The target is the nitrogenase-stabilizing/protective protein NifW from Gammaproteobacteria.

Target sequence: MEQALDYFEIGYESKFINEHRSQIVKRFNGNLILAKPDDWFAARRTLKNAYCKVQRSQFTKETRQACRGCTTCQRC

Starting nanobody, numbered sequentially along the chain: QVQLQESGGGLVQAGGSLRLSCAASGSIISNHPITWYRQAPGKQREWVATMLSDDMAIYASSVEGRFTLSRDNAKNTVYLQMNSLKPEDTAVYYCNLKENGVFYWGQGTQVTVSS

Modelled complex:
């Protein structure tokens, strides 16, 4: 997962990946079925959206507001 | 120091099959995503498929269901199995590896699909 995020130039936290790897992989696979990416940028967006969705799902309403300033989660 | 070499290209009739190889040296292929791109004359380079290090492969919609990625770690090689080939698959196929922020490309292998 980390190598994929690095390949697509997506910022991440290693601790978060270690704790949520299976959730991110599962969501990424589901997103690929729907998005059907045709280029590097579309594939990157698909992975970034999966990562950001899992990240937001771990936060309370107040914590989610704090994440809005995060460069990784911007406009997720 | 990272070097990639594609092989297995050639001439094949429509509906045929071909297996491309991307052999790496100077890097361990299982530690990095390996991507296939293709470029036909007069067209932009097109993403084909990526083998991710988590045993995950993703495909462009134009090739999904026809192309399959596999990896042989003992040979440090990624394979692209191409089935049900069409004339529009005619291109030079490149493999690519990213390491330490740098993209490494092979020289390409020509695939020609005749009708």
């Amino acid at each position: 997962m980390e190598q994929a995020l690095d390949y697509f130039e997506i910022g991440y936290e290693s601790k978060f990946i270690n704790e949520h790897r299976s959730q991110i992989v599962k969501r990424f696979n589901g997103n690929l079925i729907l998005a059907k990416p045709d280029d590097w940028f579309a594939a990157r967006r698909t992975l970034k959206n999966a990562y950001c969705k899992v990240q937001r799902s771990q936060f309370t309403k107040e914590t989610r507001q704090a994440c809005r300033g995060c460069t990784t989660c911007q406009r997720c | 120091q990272v070097q990639l070499q594609e092989s297995g290209g050639g001439l094949v009739q429509a509906g045929g099959s071909l297996r491309l190889s991307c052999a790496a040296s100077g890097s361990i292929i299982s530690n990095h995503p390996i991507t296939w791109y293709r470029q036909a004359p007069g067209k932009q380079r097109e993403w084909v498929a990526t083998m991710l290090s988590d045993d995950m492969a993703i495909y462009a919609s134009s090739v999904e269901g026809r192309f399959t990625l596999s990896r042989d770690n003992a040979k440090n090689t990624v394979y692209l199995q191409m089935n049900s080939l069409k004339p529009e698959d005619t291109a030079v196929y490149y493999c690519n590896l990213k390491e330490n922020g740098v993209f490494y490309w092979g020289q390409g292998t020509q695939v020609t699909v005749s009708s």

All structures and binding outcomes here are computed predictions rather than measurements.

Round 1 changes nanobody Asn31 to Pro in CDR1 and Met56 to Thr in CDR2. Neither has assignable contacts, because the starting design, which is the initial template, has no reliable placement on NifW. The pair is predicted to diminish binding. The variant is also unplaced, so no structural reason can be given.

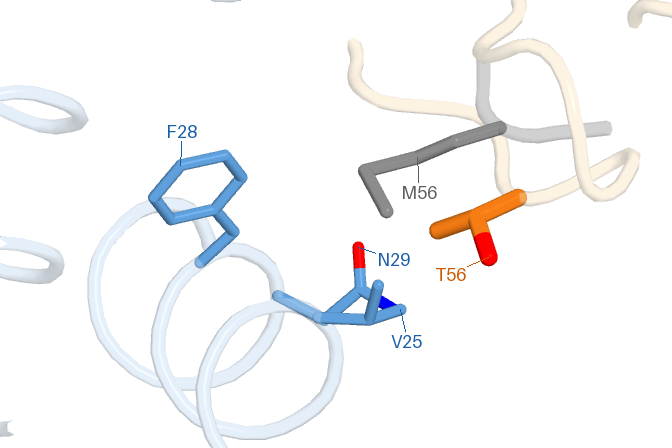
Met56 to Thr near target Val25, Phe28 and Asn29, with the old side chain gray, the new one orange and target residues blue. In every panel, a dashed line is a polar contact in that particular model; some don't hold up in repeat predictions, and the text doesn't count them.

Round 2 changes Asp54 to Glu and Met56 to Leu, two CDR2 residues without defined partners. Predicted binding is essentially unchanged. These conservative substitutions keep the charge and the hydrophobic character, respectively, and the binding mode remains unresolved.

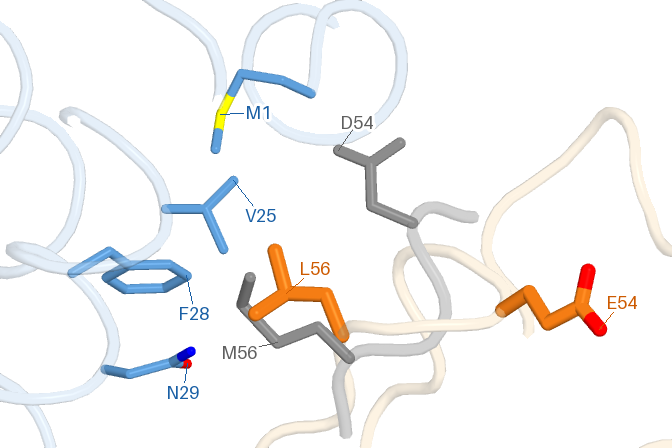
Met56 to Leu and Asp54 to Glu, with target Met1, Val25, Phe28 and Asn29.

Round 3 substitutes Pro33 to Glu in CDR1 and Lys98 to His in CDR3, again with no established contacts. The combination is predicted to be damaging. It makes the loops more negative, but without a credible complex the loss cannot be traced to an interaction.

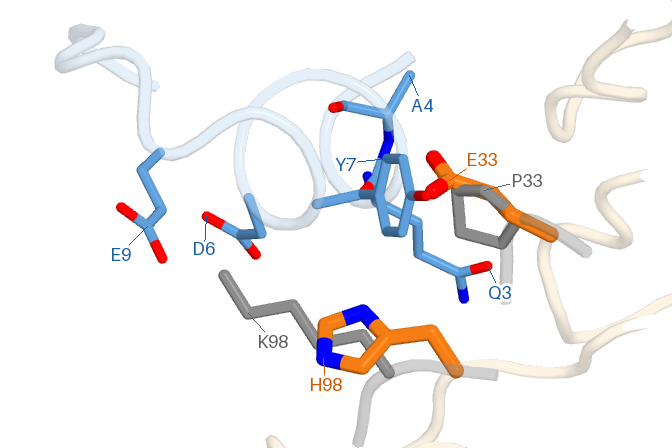
Pro33 to Glu and Lys98 to His, with target Gln3, Ala4, Asp6, Tyr7 and Glu9.

In round 4, Leu52 to Ile in CDR2 accompanies Phe103 to His in CDR3, both on the unplaced template. The substitutions are predicted to be tolerated, with no gain. No dependable complex emerges, and the starting design stays the template.

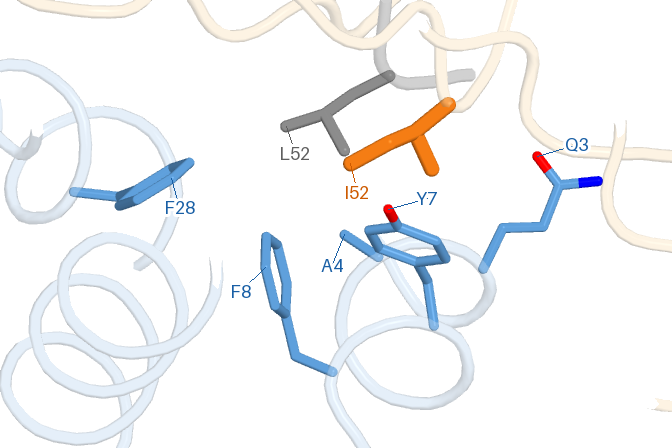
Leu52 to Ile, with target Gln3, Ala4, Tyr7, Phe8 and Phe28.

Round 5 alters a residue in each loop, none with known partners: Pro33 to Val, Ser53 to Asp and Phe103 to Tyr. Together they are predicted to boost binding greatly, and the variant becomes the template. A defined interface appears, with Val33 against target Gln3, Ala4 and Tyr7. Asp53 rests on target Gln3 and hydrogen-bonds to the backbone of Met1, plausibly because a carboxylate suits the free backbone NH groups at the start of a helix. Tyr103 lies against target Tyr7 and hydrogen-bonds to its backbone and to Glu9, using a hydroxyl that Phe lacks. The individual contributions are not separated.

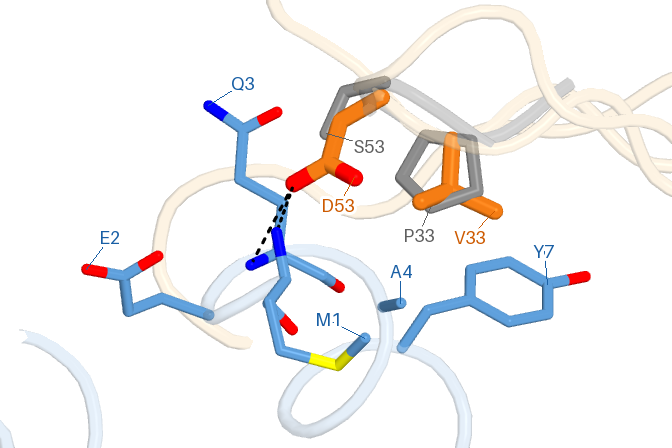
Pro33 to Val and Ser53 to Asp, with target Met1, Glu2, Gln3, Ala4 and Tyr7.

Round 6 changes Asn31 to His, Val33 to Ser and Asp53 to Ser. The backbone of Asn31 bonds to target Gln3, while Val33 and Asp53 hold the Met1 to Tyr7 stretch. This variant is predicted to bind much more weakly. His31 only grazes Gln3, and nanobody Tyr37 leaves target Trp40. Both serines form hydrogen bonds, Ser33 to the target's Ala4 backbone and Ser53 to its Met1 backbone and Gln3, but these apparently do not make up for the lost nonpolar bulk and charge.

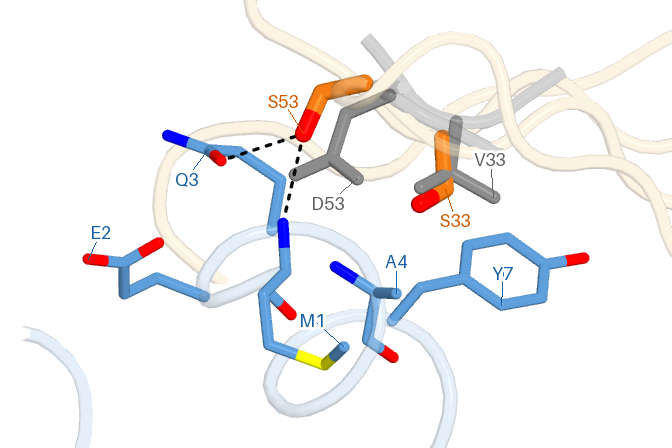
Val33 to Ser and Asp53 to Ser, with target Met1 through Ala4 and Tyr7.

Round 7 introduces Thr35 to Met, Asp54 to Val and Leu97 to Arg. Thr35 contacts and hydrogen-bonds to target Tyr7, whereas Asp54 and Leu97 merely brush target Val25 and Tyr7, respectively. The set is predicted to diminish binding. Met35 scarcely reaches Tyr7, Val54 and Arg97 find no stable partner, and the nanobody shifts, breaking the bond from its Tyr37 to Tyr7. Loss of polar partners around this target tyrosine is a likely cause.

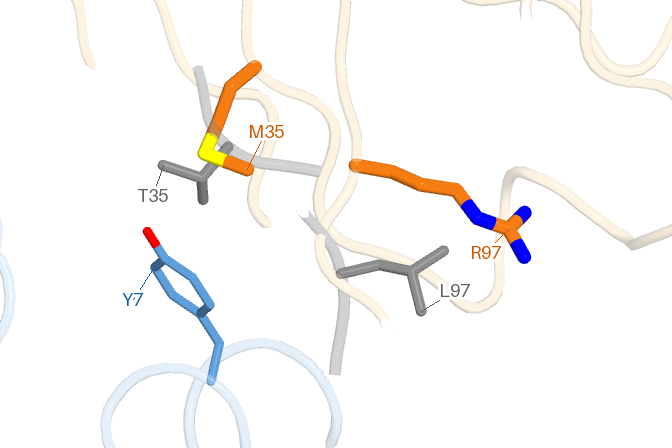
Thr35 to Met and Leu97 to Arg, with target Tyr7.

Round 8 combines Asp53 to Glu, Asp54 to Glu and Asn96 to Asp in CDR3. On the target, Asp53 engages Met1 and Gln3, Asp54 skims Val25, and Asn96 hydrogen-bonds to Tyr7. The result is predicted to bind more weakly. Glu53 and Asp96 retain their predecessors' contacts, and Glu54 has no persistent one. Nanobody Tyr37 and Thr50 lose target Trp40 and Phe8, but the local contacts do not show why.

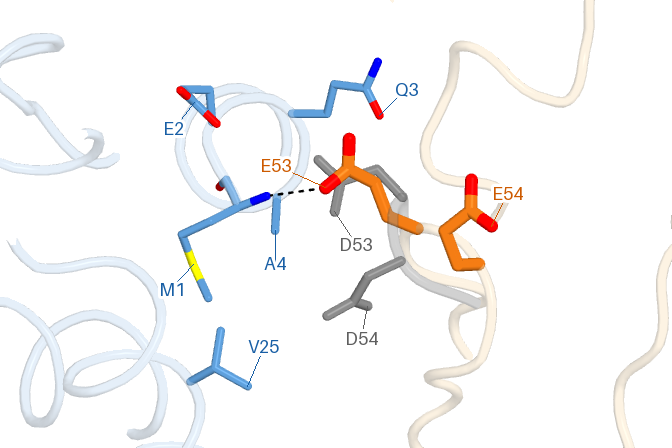
Asp53 to Glu and Asp54 to Glu, with target Met1 through Ala4 and Val25.

Round 9 changes Asn31 to Gln, Leu52 to Tyr and Met56 to Ala. Asn31 bonds to target Gln3, Leu52 lightly touches Ala4 and Phe28, and Met56 covers Phe28 and Asn29. These substitutions are predicted to be severely damaging, and the nanobody can no longer be placed reliably. Tyr may be too large for position 52, and Ala too short to cover Phe28.

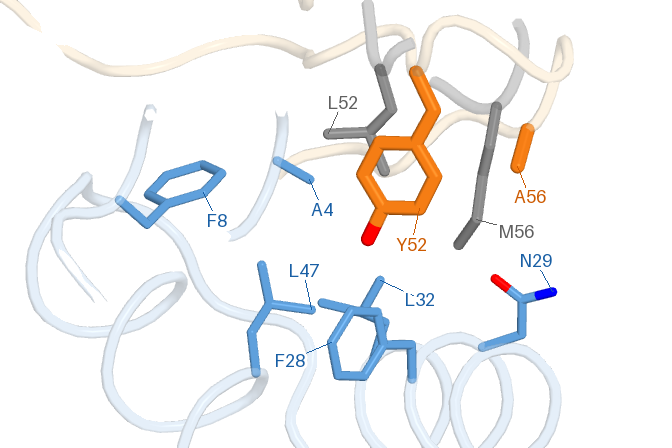
Leu52 to Tyr and Met56 to Ala, with target Ala4, Phe8, Phe28, Asn29 and Leu32.

Round 10 makes Val33 to Ala, Asp53 to Ser and Tyr103 to Phe, at the residues that engage target Met1, Gln3, Ala4, Tyr7 and Glu9. The trio is predicted to diminish binding sharply. Ala33 reaches only Tyr7, Ser53 has no lasting contact, and Phe103 stays on Tyr7 without hydrogen bonds. Nanobody Tyr37 and Trp47 also release target Trp40, suggesting that the loop contacts help seat the framework.

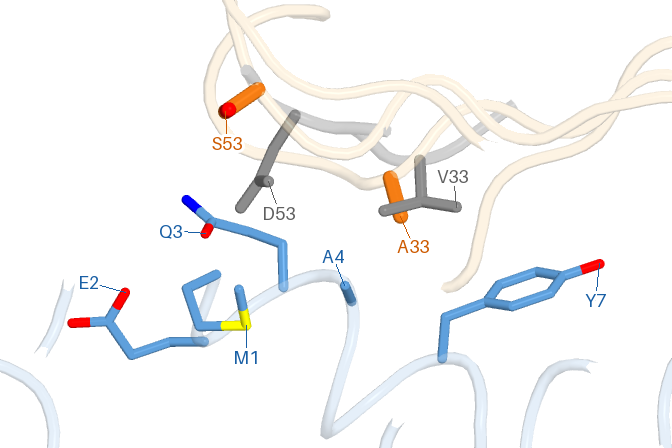
Val33 to Ala and Asp53 to Ser, with target Met1 through Ala4 and Tyr7.

Round 11 pairs Val33 to Ala with Asn96 to Lys. Both original residues lie against target Tyr7, with Val33 also touching Gln3 and Ala4 and Asn96 adding a hydrogen bond. The pair is predicted to be damaging. Ala33 keeps only Tyr7, Lys96 makes no stable contact, and the nanobody moves, costing its Thr35 and Tyr37 interactions with Tyr7. A long, charged side chain probably fits poorly beside this ring.

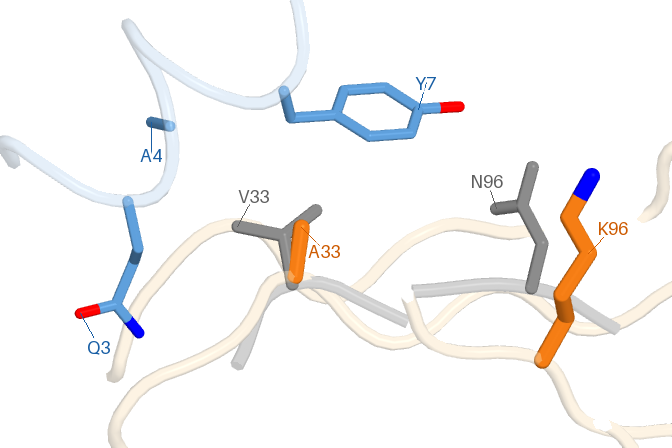
Val33 to Ala and Asn96 to Lys, with target Gln3, Ala4 and Tyr7.

Round 12 changes Asn31 to Asp, Leu52 to Thr and Tyr59 to Thr. Asn31 has its backbone bond to target Gln3, while Leu52 sits loosely by Ala4 and Phe28, and Tyr59 by Pro37. The set is predicted to be tolerated, without improving on the template. Asp31 loses the bond, Thr52 settles on Ala4, and Thr59 remains peripheral. Nanobody Asp53 gains a bond to the target's Ala4 backbone but approaches the like-charged Glu2, so gains and losses may cancel.

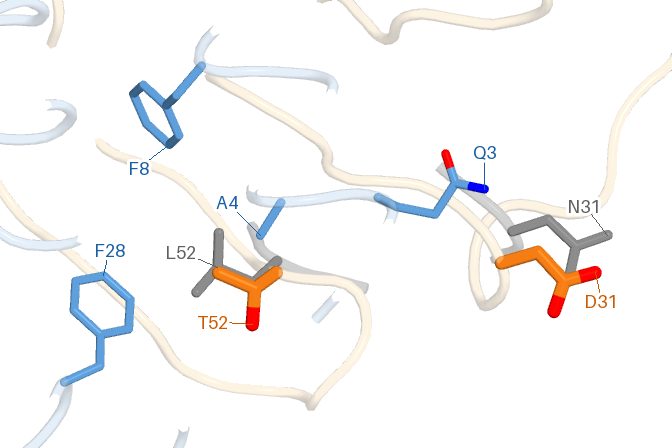
Leu52 to Thr and Asn31 to Asp, with target Gln3, Ala4, Phe8 and Phe28.

Round 13 substitutes Thr50 to Ile, Asp53 to Met and Tyr59 to Phe, all in CDR2. Thr50 rests on target Phe8, Asp53 engages Met1 and Gln3, and Tyr59 grazes Pro37. The variant is predicted to bind far more weakly. Ile50 adds contact with Tyr7 and Phe59 behaves as before, but Met53 hardly touches Met1, and the framework loses target Trp40 and Ala43. Removing the hydrogen-bonding carboxylate is a plausible cause, although it is not isolated.

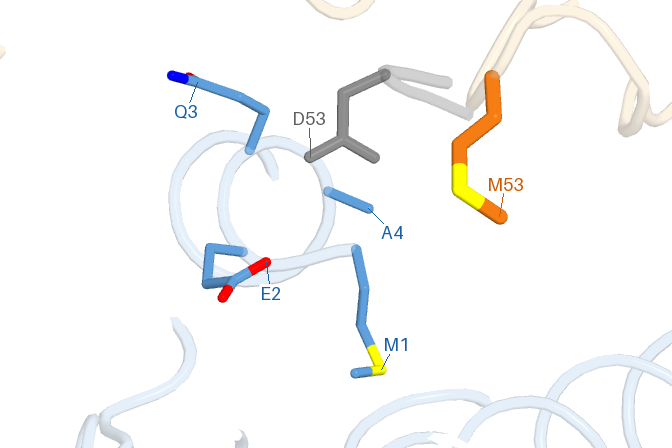
Asp53 to Met, with target Met1, Glu2, Gln3 and Ala4.

Round 14 joins Asn31 to Leu with Ile58 to Met. Asn31 bonds to target Gln3, and Ile58, in CDR2, sits against Phe8, Phe28 and Leu32. The pair is predicted to be advantageous and is carried into the template. Leu31 has no consistent partner, whereas Met58 keeps the hydrophobic contacts and extends to target Ala43. Nanobody Asp54 also gains a bond to the target's Met1 backbone. The longer, flexible Met may fill the hydrophobic patch better, though it is not tested alone.

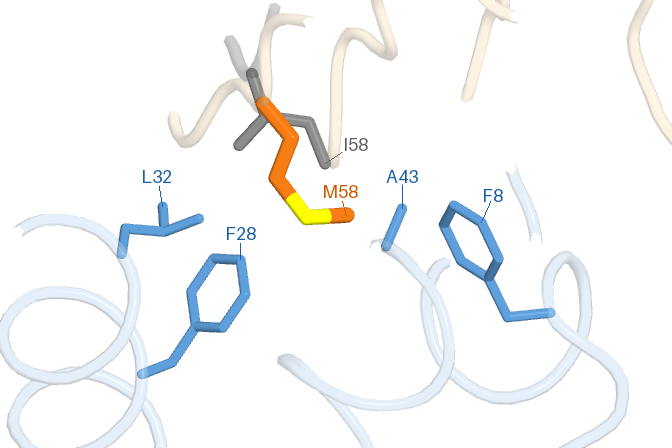
Ile58 to Met, with target Phe8, Phe28, Leu32 and Ala43.

Round 15 changes Leu52 to Ile, Met56 to Ile and Leu97 to Lys. In this template Leu52 contacts target Ala4 and Phe28, Met56 contacts Val25 and Phe28, and Leu97 just reaches Tyr7. The substitutions are predicted to diminish binding. Both isoleucines keep the same partners and Lys97 brushes target Gln3, but nanobody Asp53 loses its hold on Met1. Branching close to the backbone may displace CDR2 enough to disturb that anchor.

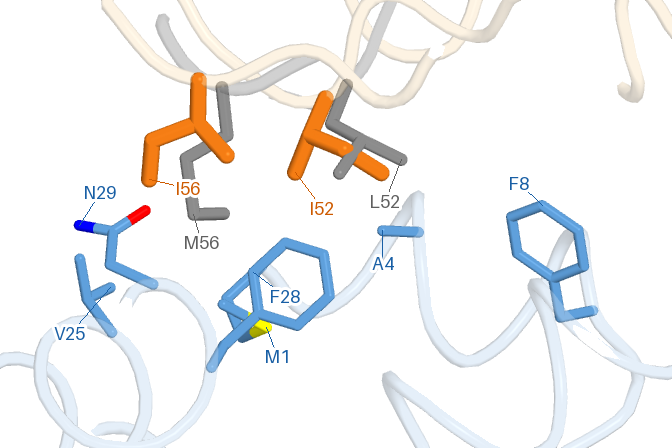
Met56 to Ile and Leu52 to Ile, with target Met1, Ala4, Phe8, Val25 and Phe28.

Round 16 makes Leu31 to Asn, His32 to Tyr and Ala57 to Leu. Leu31 has no regular contact, His32 lies on target Gln3, and Ala57 skims Leu32. The combination is predicted to boost binding and becomes the template. Asn31 recovers its backbone bond to Gln3, while Tyr32 touches Gln3 only lightly and Leu57 grazes Phe28 and Leu32. The benefit may be partly indirect, since nanobody Leu52, Asp53 and Asp54 gain contacts with target Phe8, the Ala4 backbone and Met1, respectively.

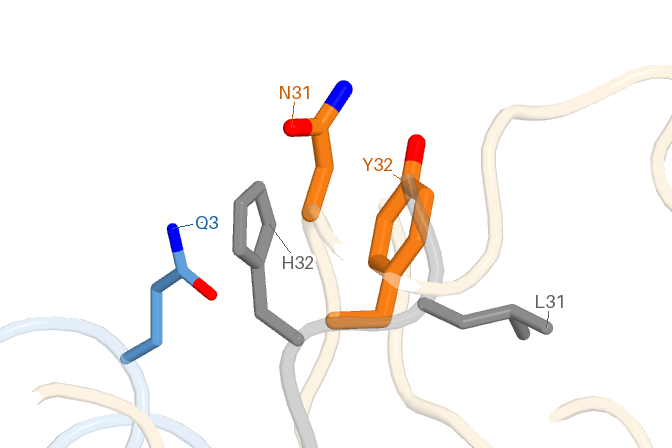
His32 to Tyr and Leu31 to Asn, with target Gln3.

Round 17 changes Asp53 to Pro and Lys98 to Pro. Asp53 now hydrogen-bonds along the target backbone from Met1 to Ala4, and Lys98 contacts Tyr7 and holds Asp6 through a salt bridge and a bond to its backbone. The pair is predicted to be highly damaging. Pro53 touches only Ala4, Pro98 only Tyr7, and nanobody Thr35 loses Tyr7. Proline offers neither charge nor side-chain hydrogen bonding and constrains the loops, which probably explains the loss.

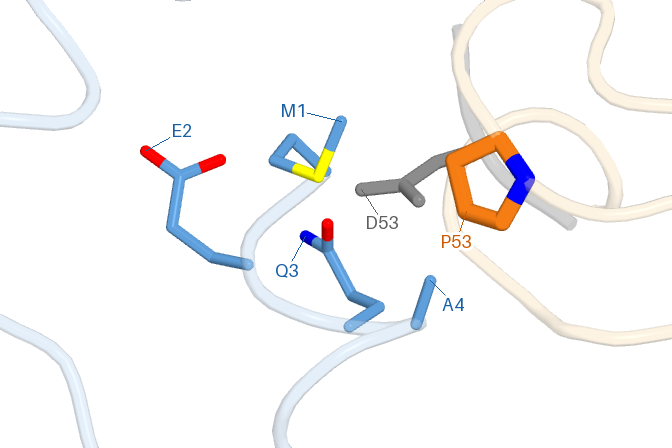
Asp53 to Pro, with target Met1, Glu2, Gln3 and Ala4.

Round 18 introduces Leu52 to Arg, Asp53 to Ala and Leu57 to Phe. Leu52 lies among target Ala4, Phe8 and Phe28, Asp53 binds the Met1 to Ala4 backbone, and Leu57 borders Phe28 and Leu32. The variant is predicted to bind much more weakly, and no reliable complex remains. Placing a large cation in a nonpolar site while removing the neighboring carboxylate is the likely reason.

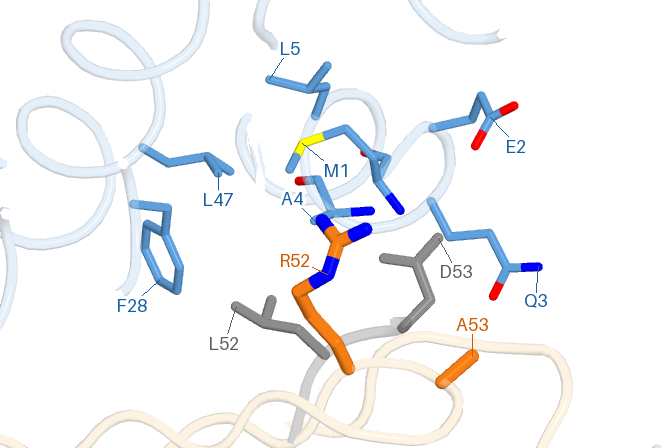
Leu52 to Arg and Asp53 to Ala, overlaid on the template's pose, with target Met1 through Leu5 and Phe28.

The best design is the round 16 template, which has a confidently modelled interface and is predicted to bind far more tightly than the start. It carries His32 to Tyr, Pro33 to Val, Ser53 to Asp, Ala57 to Leu, Ile58 to Met and Phe103 to Tyr.

Final sequence: QVQLQESGGGLVQAGGSLRLSCAASGSIISNYVITWYRQAPGKQREWVATMLDDDMLMYASSVEGRFTLSRDNAKNTVYLQMNSLKPEDTAVYYCNLKENGVYYWGQGTQVTVSS

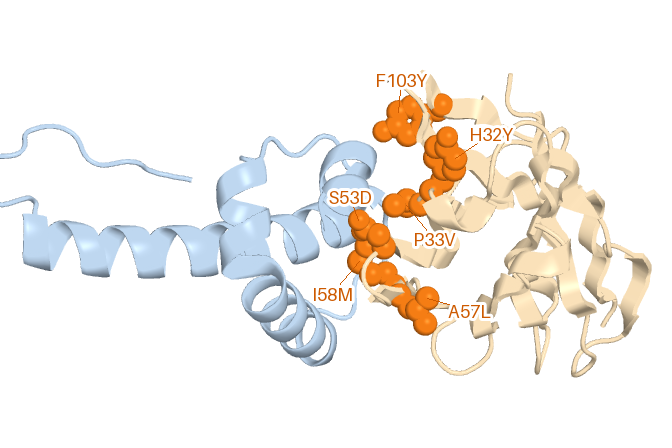
The final complex, with NifW pale blue, the nanobody pale orange and side chains that differ from the start as orange spheres.

The predictions favor a binder that grips the N-terminal helix of NifW. Nanobody Asp53 caps its exposed backbone despite the nearby target Glu2, and Asp54 adds a bond to Met1 and a salt bridge to Arg21. Target Tyr7 is best surrounded by nonpolar Val33 and the hydrogen-bonding Thr35, Tyr37, Asn96 and Tyr103, with Lys98 pairing with target Asp6. The hydrophobic surface around target Phe8, Val25, Phe28, Leu32 and Ala43 suits Leu52, Met56 and Met58, while framework Tyr37 and Trp47 cover target Trp40. Positions 31 and 59 appear more permissive.

Although substitutions are only tested in groups, the predictions argue against replacing Asp53, shrinking Val33, putting Tyr or Arg at position 52, and placing long or rigid side chains where the binder's polar residues hold target Asp6 and Tyr7.